# A nanobody against a Planctomycetota response regulator

The target is a response regulator transcription factor from Planctomycetota, possibly a single domain of it.

Target sequence: MSRLVVQEGQEVRLDNPPQSRLSTLSPRERELLRVLAKGMSLKEAATVLGISYKTADKQKASLMSKLDIHDRVELARYAIREGMVQP

Starting nanobody, numbered sequentially along the chain: EVQLAESGGGLVEPGGSLRLSCAASGRISDFFGVGWGRQAPGKQRELVATILSNGFIYYVDSVKGRFTISRDNAKNTVYLQMNSLKPEDTAVYYCNAVSPENLDPPGASWGQGTQVTVSS

Backbone model:
Amino acid sequence: MSRLVVQEGQEVRLDNPPQSRLSTLSPRERELLRVLAKGMSLKEAATVLGISYKTADKQKASLMSKLDIHDRVELARYAIREGMVQP
Amino acid sequence: EVQLAESGGGLVEPGGSLRLSCAASGRISDFFGVGWGRQAPGKQRELVATILSNGFIYYVDSVKGRFTISRDNAKNTVYLQMNSLKPEDTAVYYCNAVSPENLDPPGASWGQGTQVTVSS
């Protein structure tokens, strides 16, 4: 990343990359997170995304591990906090 | 196995609208989900809109806000209202139904397709 170039009131941070674990998700994992956070079951999510249940299950396990999330409430709160779904 | 028949395709100018219909041989209320996919020349078929039996609706980002899926259980018909059409919407559009018995892998019945061409 380039050097700091701004005033205090409108700082550009030198440590550009997001510290969030969201950046570790693949595009498919992000979309799966979004539809699960809306309240879809895994079967419903697989259906709307056009993937098998097995694939959706693996992607769900992967995204939950990457985010250190263990239940639906945490998943929904995370997605809302990150601006992926509306409350 | 359910049979699906699409209609309503055609040639339209950019910015125009079309309404696709899909008649099903079985009751659409008995499916896990119904929807629409499309296949443009040289591309893989993609799902664009789905309505699930519990009422959840999903659109891919490229059509969100422009396309509206609906169903009429009494007429046993699924619709896709397509507004603000763009040349990149040119494709064969297929109706899609997912049976509860074929959820893994997601088993889908597809129709023959209806051509949508957005000219110029």

Every structure and effect reported here comes from computer modelling of the interface, with nothing measured.

## The CDR3 loop and the CDR2 face

The predicted verdict on E101A is essentially unchanged binding. Neither glutamate nor alanine at this CDR3 position keeps a steady hold on the target, so the charge appears dispensable. Nearby, binder P105 gains a contact with target I51. The starting design remains the current lead.

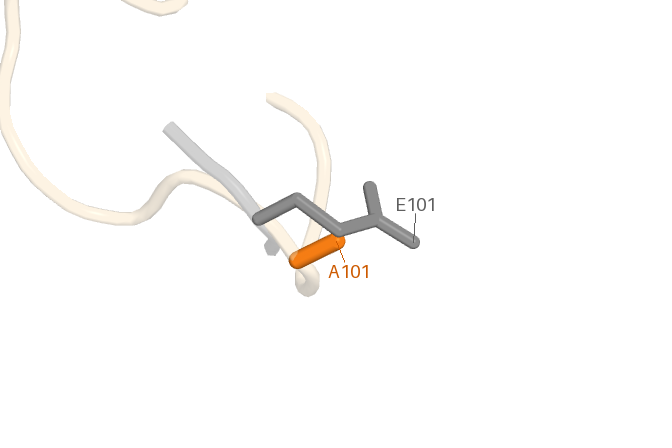
E101A, with no target residue close enough to draw; close-ups show the old side chain in gray, the new in orange and target residues in blue. Here and below, any dashes link polar atoms that lie close in one sampled model; the discussion ignores those that don't recur across predictions.

Scoring Y58K with V98I suggests far poorer binding, and the pair is dropped. In CDR2, Y58 hydrogen-bonds to target E31 and lies against V35, V48 and L49, while V98 in CDR3 rests on target T47. The variant cannot be placed reliably. Lysine may replace the ring poorly, or isoleucine may crowd T47; the two effects cannot be separated.

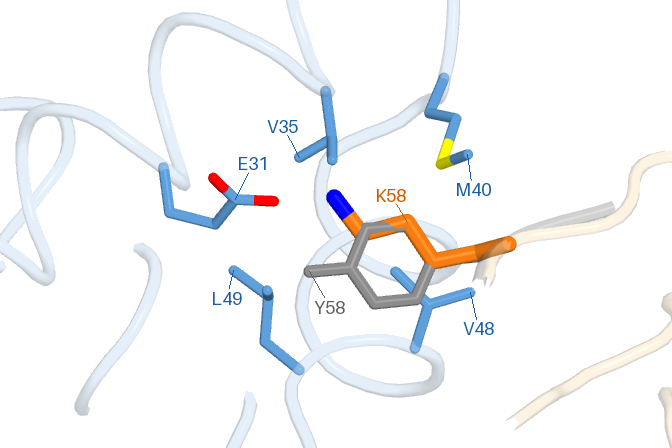
Y58K laid onto the earlier pose, beside target E31, V35, M40, V48 and L49.

The predicted affinity class for T50D is severely compromised. Binder T50 in CDR2 sits against target V48, and with aspartate no dependable complex emerges. Burying a carboxylate against a nonpolar side chain is probably costly, and threonine stays.

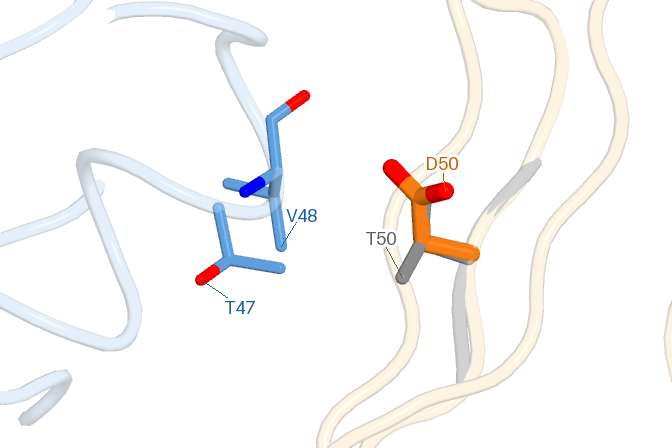
T50D laid onto the earlier pose, near target T47 and V48.

The computed verdict on F56M is improved binding. The CDR2 phenylalanine touches target G39, M40 and E44, whereas methionine keeps only M40. Meanwhile, binder P105 gains contact with target G50 and I51. A flexible side chain may let the nanobody settle differently, though the contacts do not establish this. The variant becomes the current lead.

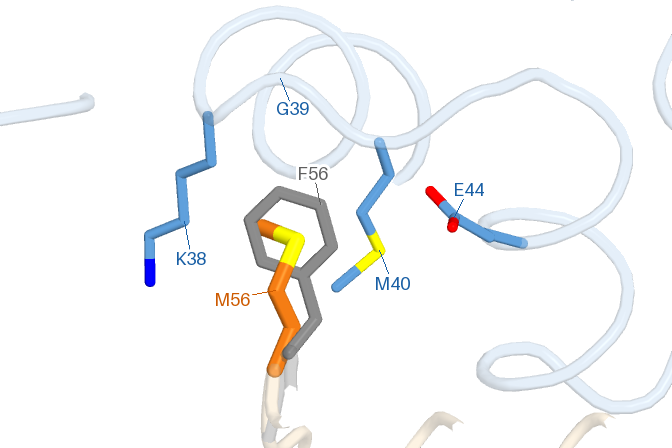
F56M with target K38, G39, M40 and E44.

Scoring L52Y with Y58F points to much weaker binding, so neither is kept. Binder L52 in CDR2 nestles among target M40, E44, T47 and V48, where tyrosine may be too large. Phenylalanine at 58 lacks the hydroxyl that bonds to target E31. Either could explain why the variant finds no convincing position.

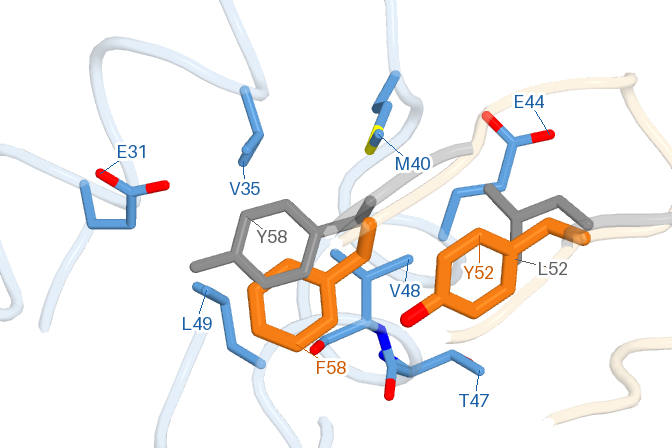
Y58F and L52Y laid onto the earlier pose, with target E31, V35, M40, E44, T47, V48 and L49.

The expected affinity class for Y58H with D104Y is improved. Histidine preserves the hydrogen bond to target E31 and the contact with V48, but gives up V35, M40 and L49. In CDR3, D104 only grazes target S52 and Y53, whereas tyrosine lies on target G50; binder P105 loses I51. Glycine leaves backbone exposed for a ring to cover, which may help, but neither edit can be credited alone. Both enter the current lead.

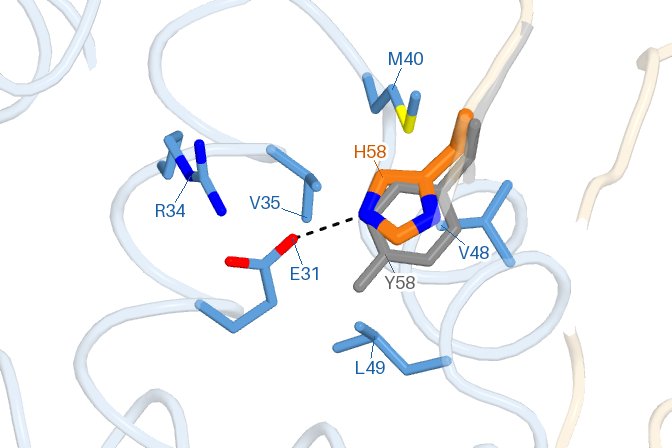
Y58H among target E31, R34, V35, M40, V48 and L49.

The modelled verdict on L52N is greatly reduced binding. Leucine fills the space bounded by target M40, E44, T47 and V48, and the asparagine variant has no trustworthy placement. An amide of similar size probably sheds water here without finding good hydrogen-bond partners. Leucine is retained.

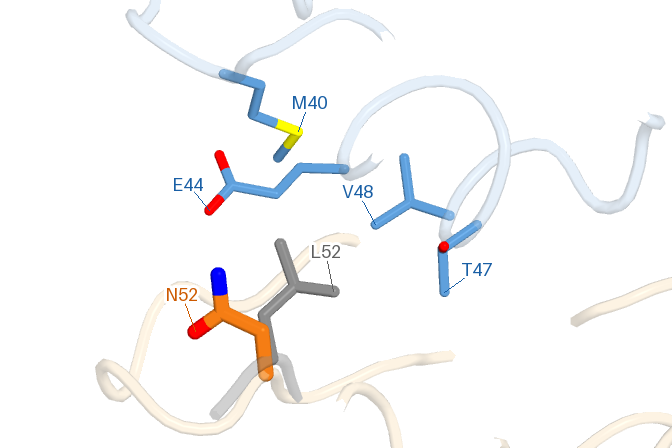
L52N laid onto the earlier pose, facing target M40, E44, T47 and V48.

## Around the target helix from K43 to V48

Scoring F32R suggests poorer binding, and the edit is set aside. In CDR1, F32 covers target K43, E44 and T47, while arginine reaches only T47. No salt bridge to E44 appears. The site seems to favor nonpolar contact with the stems of these side chains, and K43 may repel a positive charge.

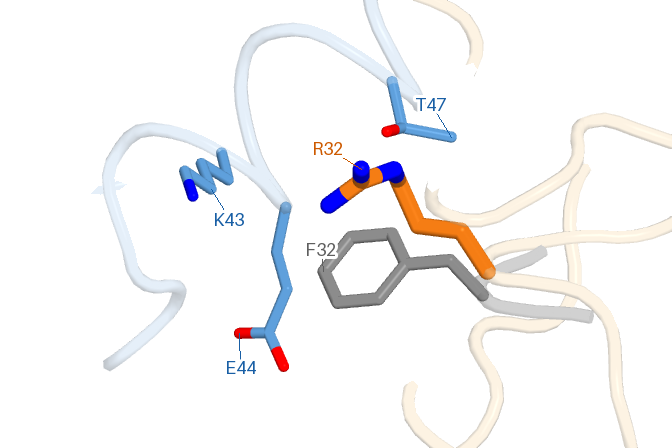
F32R beside target K43, E44 and T47.

The predicted affinity class for F32K with Y104N is heavily compromised. Lysine at 32 merely brushes target T47, and asparagine at 104 leaves target G50 for glancing contact with Y53 and K54. Replacing both rings with polar groups appears to loosen two footholds, although each edit's share is unknown. The current lead stands.

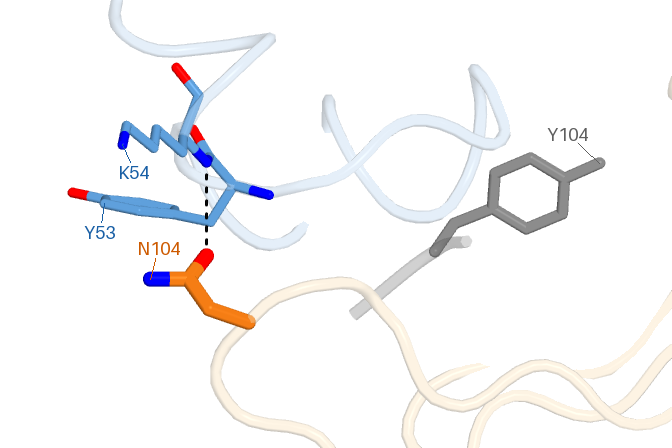
Y104N near target Y53 and K54, with the old binder laid onto the new pose.

The predicted verdict on T50S is reduced binding. Serine still meets target V48, but binder L52 loses its contact with target M40. The methyl group of threonine may help seat this part of CDR2, and T50 remains.

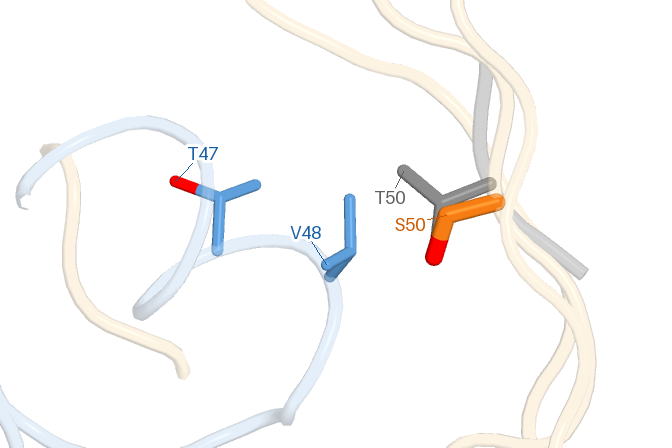
T50S next to target T47 and V48.

## The CDR2 face beside target E31

Scoring H58R predicts far poorer binding, so histidine is kept. It bonds to target E31 and touches V48, while the arginine variant cannot be positioned with confidence. Arginine might seem a natural partner for glutamate, but the largely nonpolar surroundings probably suit a compact polar ring better than a long charged chain.

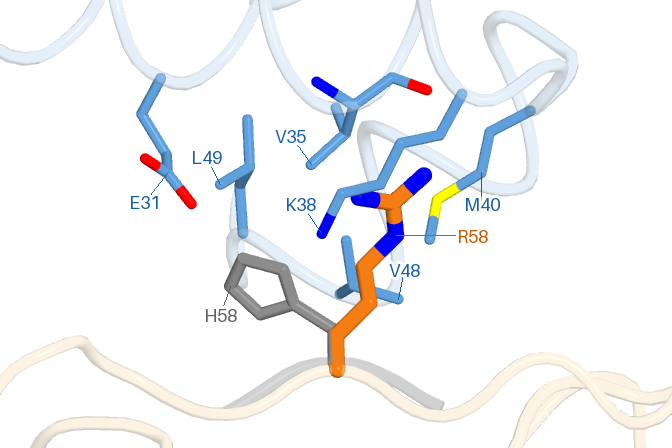
H58R laid onto the earlier pose, with target E31, V35, K38, M40, V48 and L49.

## CDR1 and CDR3 around target T47 and G50

The computed affinity class for F32L with S53R is improved. Leucine at 32 holds target K43 and E44 but releases T47, consistent with a site that accepts nonpolar side chains. Binder position 53 in CDR2 has no lasting target contact as either serine or arginine. The contacts do not explain the gain or show which edit supplies it. Both join the current lead.

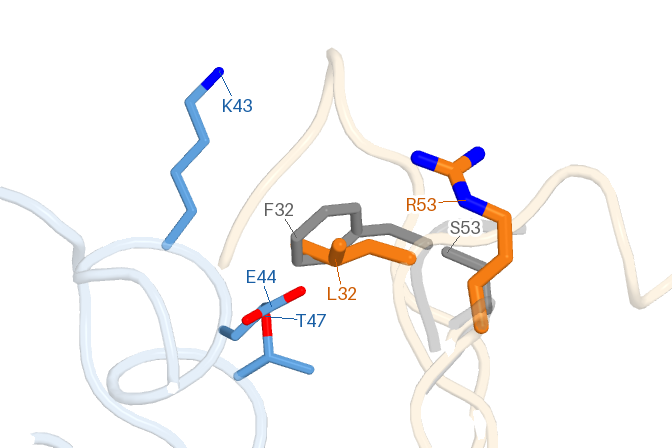
F32L and S53R, with target K43, E44 and T47.

The expected verdict on Y104R is reduced binding. In the current lead, Y104 lies across target T47 and G50, whereas arginine forms no stable contact. A charged side chain probably prefers water to this uncharged patch, and the edit is discarded.

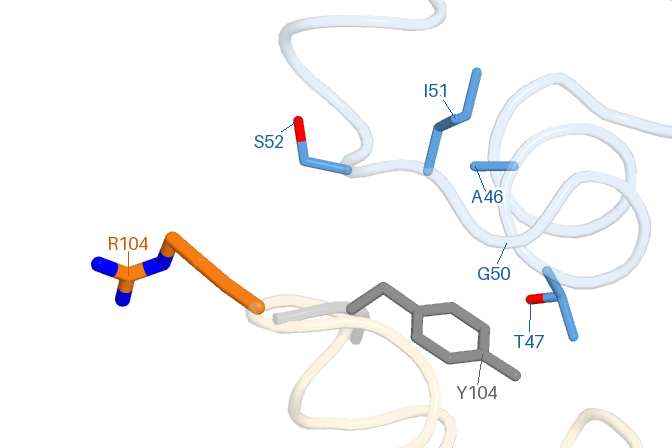
Y104R near target A46, T47, G50, I51 and S52.

Scoring V98L suggests much poorer binding. Leucine still touches target T47, and binder L32 now does too. However, framework residue L47 loses target G50, and binder L103 loses target K43. The longer side chain may act as a wedge that lifts other contacts away. Valine stays.

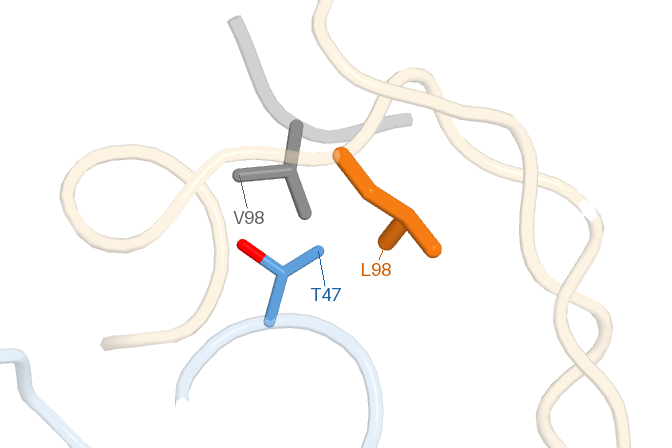
V98L against target T47.

The modelled affinity class for G33L is severely compromised. Binder G33 in CDR1 only skims target T47, yet with leucine no reliable complex forms. There may be no room for the side chain, or the loop may need glycine's backbone freedom. The edit is not adopted.

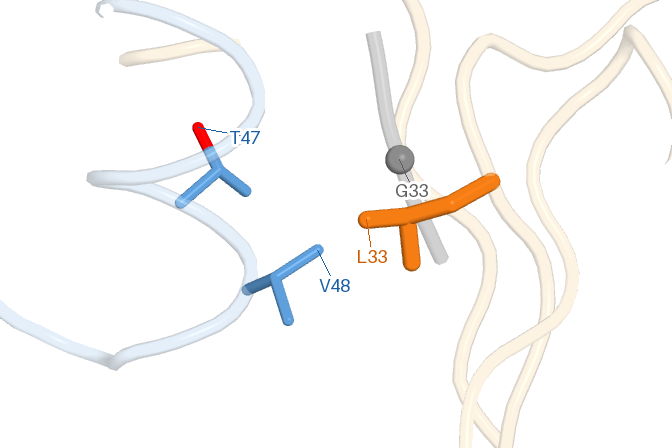
G33L laid onto the earlier pose, near target T47 and V48.

The predicted verdict on Y104F is roughly unchanged binding. Both rings cover target T47 and G50, which implies that the aromatic surface matters and the hydroxyl adds little. The current lead keeps tyrosine.

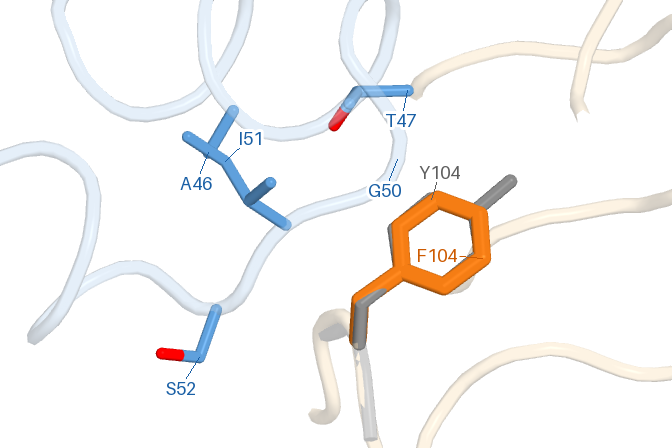
Y104F with target A46, T47, G50, I51 and S52.

Scoring P106S suggests better binding, and the edit is carried forward. Neither residue at this CDR3 position steadily touches the target, so contacts offer no explanation. Removing proline's backbone constraint could help the loop adjust.

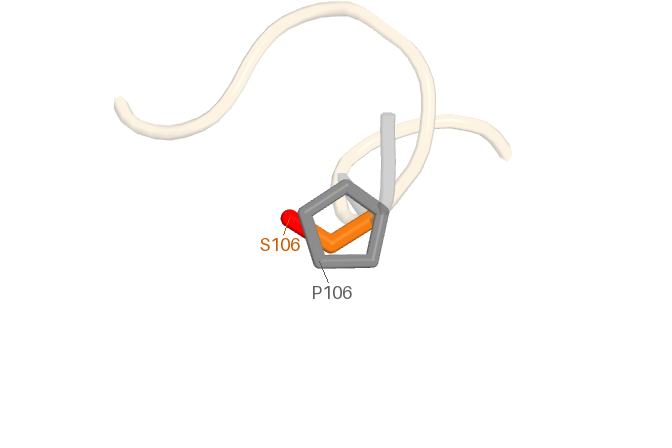
P106S, with no target residue close enough to draw.

## The whole interface

The best design carries F32L, S53R, F56M, Y58H, D104Y and P106S. It is predicted to bind far better than the starting nanobody, through a confidently modelled interface.

Final sequence: EVQLAESGGGLVEPGGSLRLSCAASGRISDFLGVGWGRQAPGKQRELVATILRNGMIHYVDSVKGRFTISRDNAKNTVYLQMNSLKPEDTAVYYCNAVSPENLYPSGASWGQGTQVTVSS

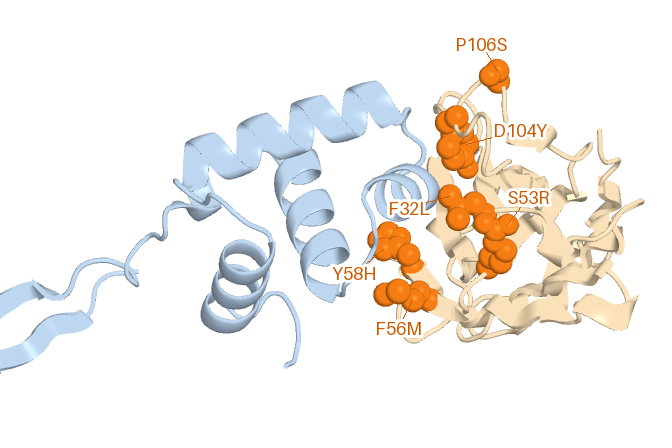
The final complex, with the target in pale blue, the binder in pale orange and side chains that differ from the start as orange spheres.

The predictions favor a close, mostly nonpolar fit around target M40, T47 and V48. On the binder, that means threonine at 50, leucine at 52, valine at 98 and glycine at 33. Methionine is preferred to phenylalanine at 56, where it finally meets target K38 and M40.

Around this core, the models favor a nonpolar residue at binder position 32 against target K43 and E44, and an aromatic ring at 104 over target T47 and G50. Position 58 appears to need a ring that can hydrogen-bond to target E31, as histidine and tyrosine do. Binder N54, never varied, supplies another hydrogen bond, to target E44.

The edits to avoid, by these predictions, are added bulk at 33 or 98, a trimmed or charged side chain at 50, a polar one at 52, and long positive side chains at 32, 58 or 104. Even beside the target's glutamates, fit appears to count for more than opposite charge.